# Side-chain choices in a minibinder against Cas2

The surface this binder covers is a largely hydrophobic patch of helices, bordered by lysines and the edge of a beta strand. It belongs to the CRISPR-associated endoribonuclease Cas2 from the Patescibacteria group. All structures and binding effects here are model predictions, and experiments might show something different.

The target sequence: MNYLIRTKSQLHVGPFGKKILLLLGSGLTLSLTSRPDIYFKIIKETAKEWKKINQRNLKEAIKRLYQSKLLDYKNNKDGTVKLILNDNGKKRVLEYNLDQLKIKKPLKWDNLWRLVIFDIPESKKRGRNALALKLKELGFYPLQKSVFIYPYECRDEINFIVEIFDLAPYVRFLRVKNIDIELDLKRYFGLI

The 88-residue starting binder: DEEFEELFDEVEEADEELKESDNEDKKKLFAELALLAIEAKAAAQQDDGDSFYIAMDNDGEQTIFNDKEIFIKSFKDRLDEVVKKIKQ

The binder lays its second helix across the target's helices and pairs its second strand with the target's strand. Every mutation is in the binder, and each mutant is compared with the current lead, initially the starting design.

1. What does I38W/K41Y do in the second helix, where Ile38 rests on target Ile43 and Lys41 on target Ala47? Predicted affinity decreases. Both contacts persist and Trp38 also reaches target Trp50, so the contacts alone don't explain the loss. The aromatic pair may be too bulky.

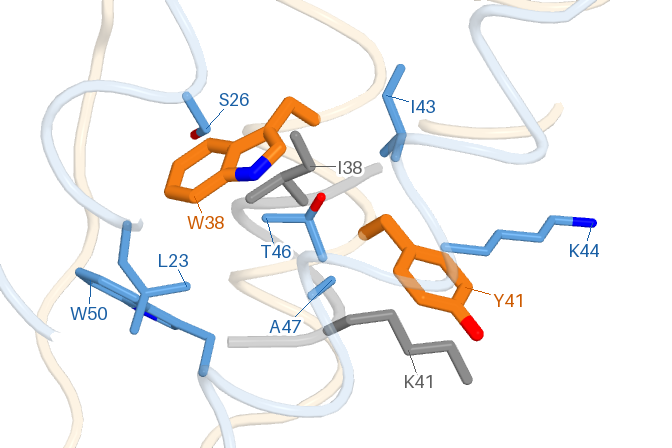
I38W/K41Y near target Ile43, Ala47 and Trp50, with old side chains gray, new ones orange and target residues blue. Each close-up shows one of several predicted models, with close polar atoms joined by dashes; a bond that most other predictions lack is treated as absent in the text.

2. Helix residue Ala34 touches target Leu30, while loop residue Asn58 grazes target Gly27 and Leu28. How does A34S/N58I fare? Predicted binding is sharply reduced. The mutant cannot be placed reliably on the target, so no contacts are available to explain why.

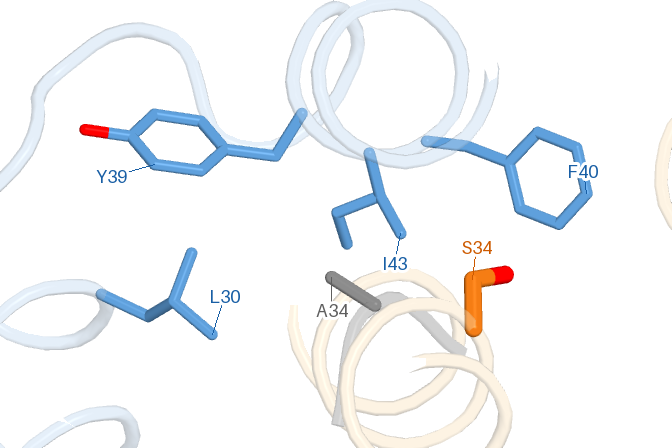
A34S overlaid on the starting design's pose, near target Leu30, Tyr39 and Ile43.

3. What follows from M56A, where the first strand's Met56 lies against target Leu23? Predicted affinity decreases steeply, and no dependable binding arrangement emerges. Methionine probably fills a hydrophobic space that alanine is too short to occupy.

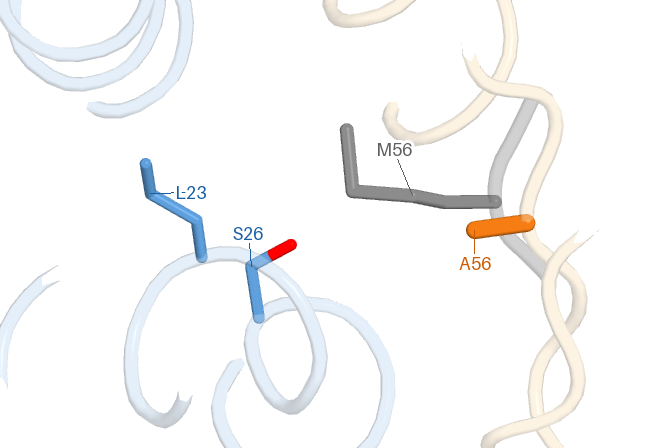
M56A beside target Leu23 and Ser26.

4. Helix residue Ala42 skims target Trp50. Strand residue Gln62 touches target Leu24, hydrogen-bonds to its backbone, and pairs with target Leu83. What about A42I/Q62V? Predicted binding is improved, making this the current lead. Ile42 presses on Trp50, while Val62 keeps the backbone pairing and contacts both leucines. Added hydrophobic contact at either position could be responsible.

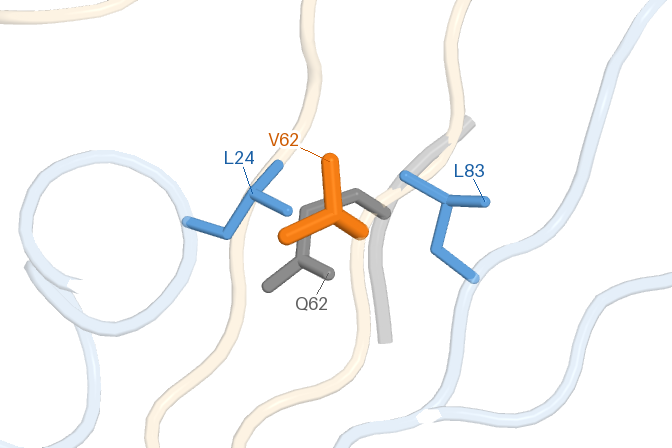
Q62V with target Leu24 and Leu83.

5. How does L35Y play out, given that Leu35 in the second helix covers target Gly27 and Leu30? It is predicted to diminish binding. Tyr35 hydrogen-bonds to the Gly27 backbone but loses Leu30, suggesting that the nonpolar fit is worth more than the new bond.

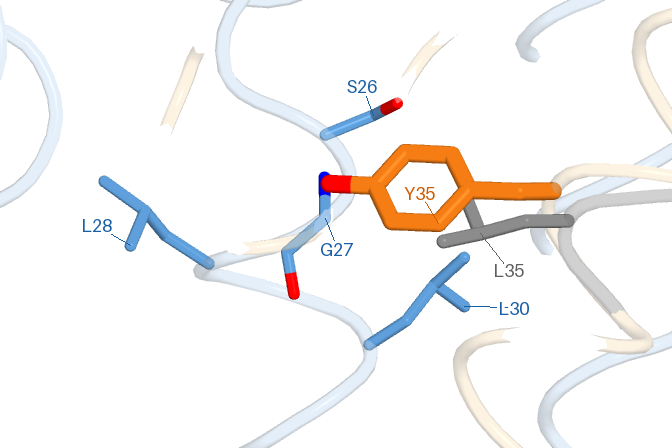
L35Y near target Gly27 and Leu30.

6. What happens with N58T, where Asn58 only brushes target Gly27, Leu28 and Ser31? Predicted affinity increases, and this mutant becomes the current lead. Thr58 settles against Ser31, and the second helix gains contacts with target Leu30 and Ala47, though the second strand loses some. A beta-branched side chain may help shape the loop.

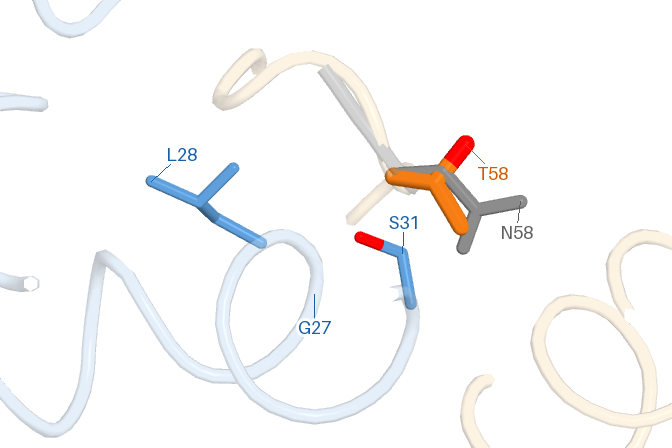
N58T beside target Gly27, Leu28 and Ser31.

7. With Thr58 resting on target Ser31, what does T58I do? Predicted binding is essentially unchanged, and threonine stays. Ile58 makes only glancing contact, hinting that the branched shape these residues share matters more than the hydroxyl or the Ser31 contact.

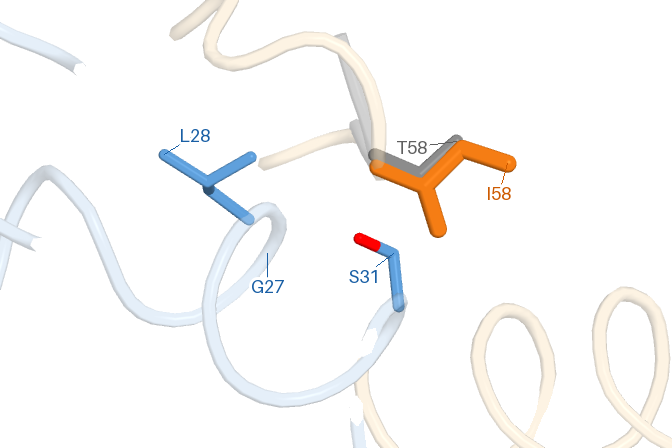
T58I beside target Gly27, Leu28 and Ser31.

8. Glu12 in the first helix has no steady partner in the current lead, while Ala34 meets target Leu30, Tyr39 and Ile43. What comes of E12Q/A34V? Predicted affinity holds about level, and neither mutation is kept. Gln12 scarcely reaches target Phe40, and Val34 has the same partners as alanine, so its extra bulk seems to add little.

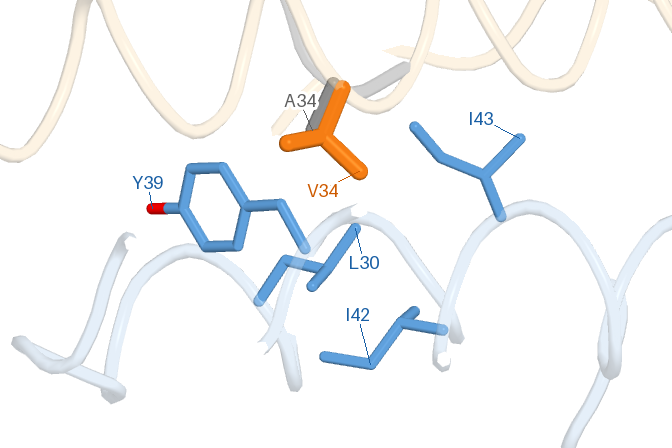
A34V among target Leu30, Tyr39 and Ile43.

9. Ile42 contacts target Ala47 and Trp50, and Val62 contacts target Leu24 and Leu83. How does I42A/V62A compare? The pair is predicted to boost binding and gives the new current lead. Ala42 retains Ala47, and Ala62 still touches and pairs with Leu83. Binder Met56 now reaches Trp50, and binder Glu61 forms a salt bridge with target Lys82. Smaller side chains may let the binder seat better.

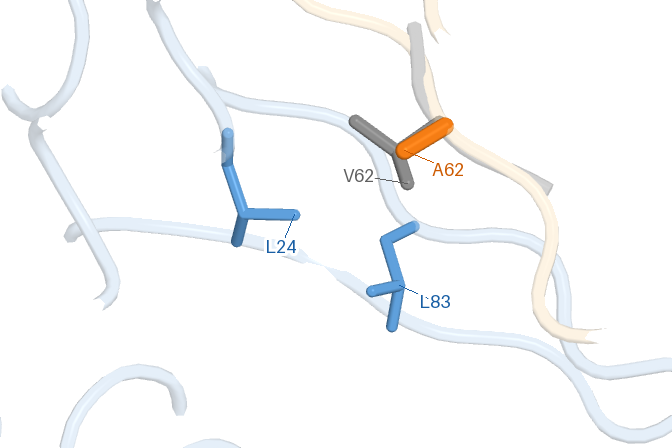
V62A with target Leu24 and Leu83.

10. What does A42L/G60W bring, when Ala42 touches target Ala47 and strand residue Gly60 shares a backbone hydrogen bond with target Leu85? Predicted binding is reduced. Leu42 meets target Leu23 and Trp50, and Trp60 meets target Leu28 and Lys90. The binder shifts, gaining first-helix contacts while its Lys27 and Ala31 lose target Leu30, Ser31 and Leu32. The added bulk may tilt it.

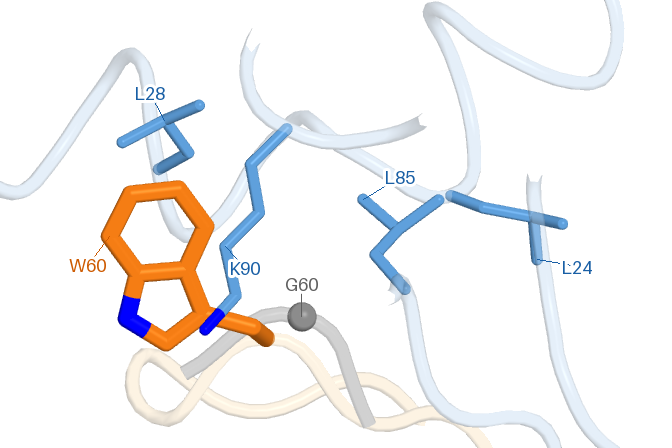
G60W near target Leu28, Leu85 and Lys90.

11. Strand residue Ile64 pairs with target Val81 and also touches target Leu58 and Leu83. What is the effect of I64W? Predicted affinity hardly moves, so isoleucine remains. Trp64 keeps the pairing, hydrogen-bonds to target Gln55 and reaches target Lys59 and Ile62. Lost packing against Leu83 may offset those gains.

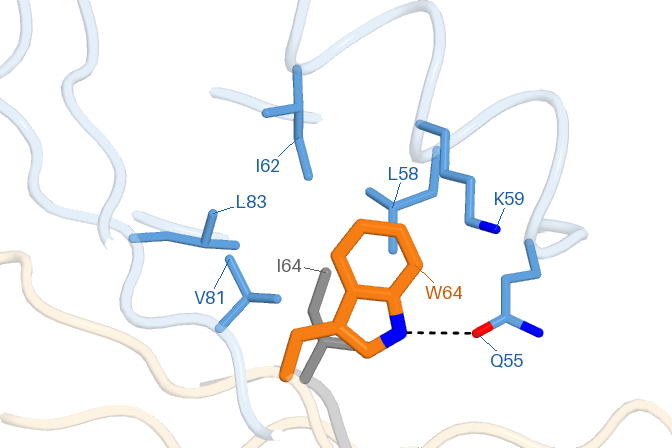
I64W among target Gln55, Leu58, Lys59, Ile62 and Val81.

12. Ala34 now sits against target Tyr39 and Ile43, and Thr58 against target Gly27 and Ser31. Where does A34S/T58I land? Predicted binding is about the same, and the current lead stands. Ser34 keeps only Ile43, and Ile58 touches the target lightly. This sequence differs from the second mutant only in having Ala62 for Gln62, so alanine there appears to make the interface more tolerant.

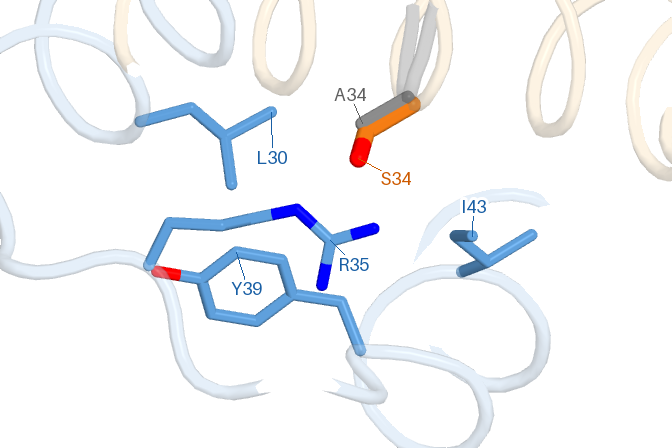
A34S near target Leu30, Tyr39 and Ile43.

13. What about F30I, where Phe30 in the second helix leans on target Pro36? There is little change in predicted affinity, and phenylalanine is retained. Ile30 covers the same proline, so an aromatic ring seems unnecessary.

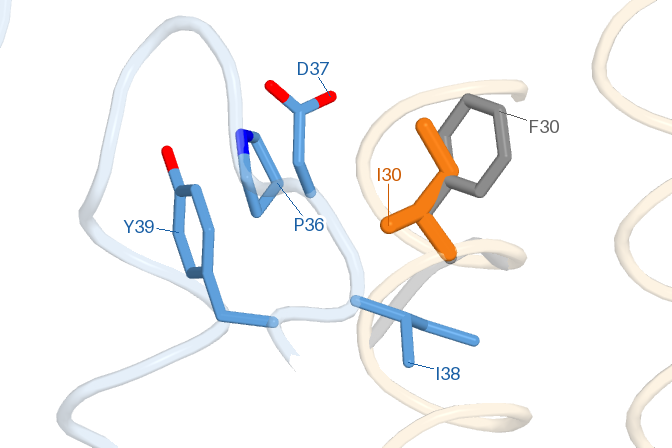
F30I beside target Pro36 and Asp37.

14. Lys41 lies along target Lys44 and Ala47, and Gly60 pairs with target Leu85. How does K41I/G60W turn out? It leaves predicted binding roughly unchanged and is not carried forward. Ile41 keeps Ala47, while Trp60 spreads over target Gly25, Leu28, Leu85, Lys90 and Val93, perhaps offset by contacts lost in the neighboring binder loop. Trp60 can apparently be accommodated, which tentatively points to Leu42 as the tenth mutant's problem.

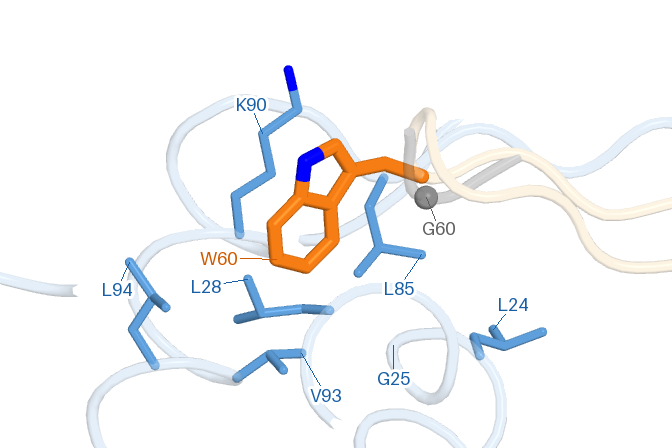
G60W among target Gly25, Leu28, Leu85, Lys90 and Val93.

15. Loop residue Phe52 nestles among target Trp50, Ile53, Gln55 and Leu58, and Ala62 sits on target Leu83. What does F52V/A62V do? Predicted affinity decreases greatly. Val52 reaches only Leu58, Val62 adds target Leu24, and the second helix loses contacts. Since earlier leads carry Val62, the missing ring is the likelier cause, although it is not tested alone.

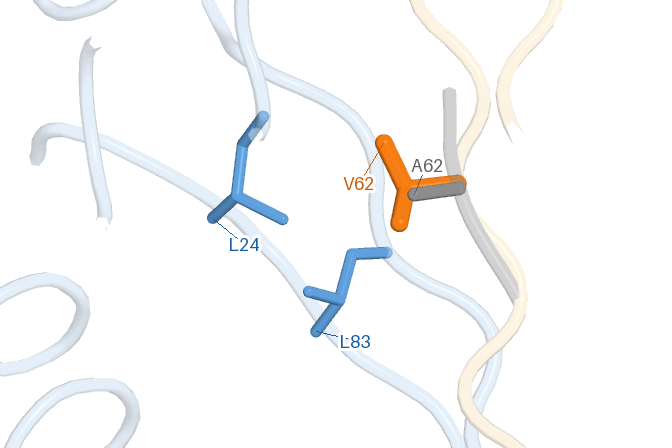
A62V with target Leu24 and Leu83.

16. What results from Q45D/D59E, where helix residue Gln45 touches target Lys51 and loop residue Asp59 makes a backbone hydrogen bond with target Lys90? Predicted binding stays much the same, and both mutations are set aside. Asp45 barely engages Lys51 despite their opposite charges. Glu59 keeps the backbone bond, which probably depends little on side-chain length.

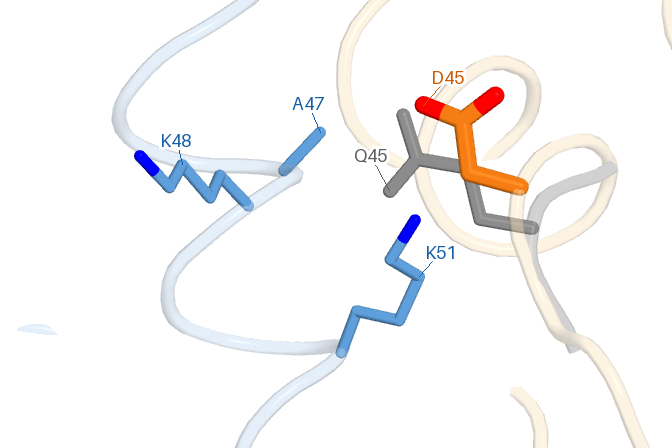
Q45D near target Ala47, Lys48 and Lys51.

17. How does I64R fare, replacing the isoleucine that contacts target Leu58, Val81 and Leu83? Predicted affinity is similar, so the current lead is unchanged. Arg64 loses Leu83 and brings its positive charge near target Lys59, but keeps Leu58, Val81 and the backbone pairing. Its aliphatic stem may stand in for isoleucine.

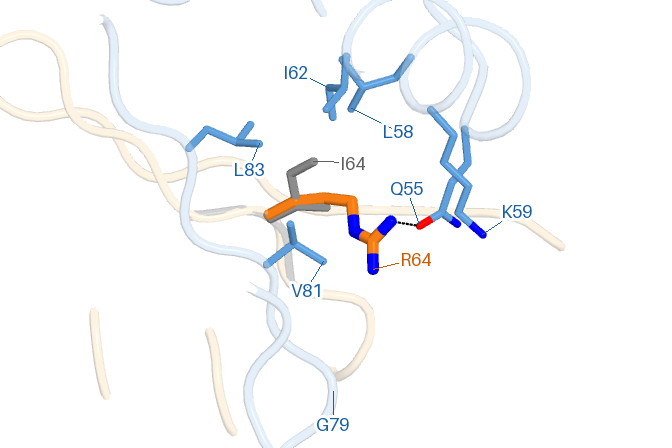
I64R among target Leu58, Lys59, Val81 and Leu83.

The best design overall is the ninth mutant, whose predicted binding is greatly improved over the start. Position 42 has returned to alanine, so the net change is N58T/Q62A.

Its sequence: DEEFEELFDEVEEADEELKESDNEDKKKLFAELALLAIEAKAAAQQDDGDSFYIAMDTDGEATIFNDKEIFIKSFKDRLDEVVKKIKQ

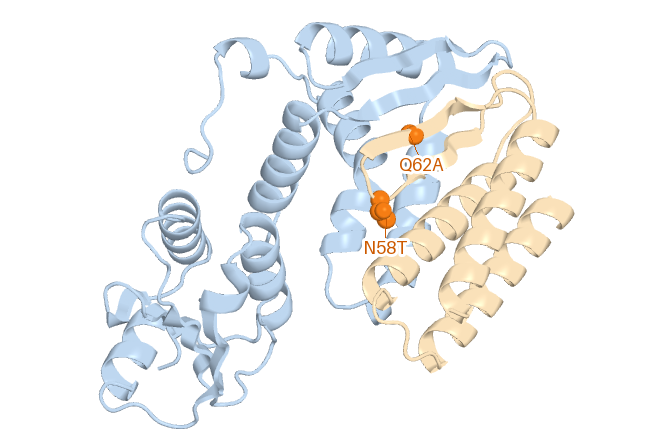
The whole final complex, with the target pale blue, the binder pale orange and side chains that differ from the start as orange spheres.

Against this Cas2 surface, the predictions favor a binder strand whose positions 60, 62 and 64 pair with the backbone of target Leu85, Leu83 and Val81, next to a closely fitted hydrophobic face. On that face they favor leucine at binder position 35 over target Gly27 and Leu30, a long nonpolar side chain such as methionine at 56, and probably an aromatic ring at 52, the latter two meeting target Trp50. Binder position 62 does best small, alanine suffices at 42, and loop position 58 suits a beta-branched residue such as threonine.

Binder positions 30 and 64 accept varied side chains with little predicted effect. The changes to avoid are trimming Met56, putting tyrosine at 35 and, judging from paired mutations, shrinking Phe52 or placing aromatics at both 38 and 41. Extra contacts from a larger residue do not reliably increase predicted affinity here, perhaps because they often displace contacts the binder already has.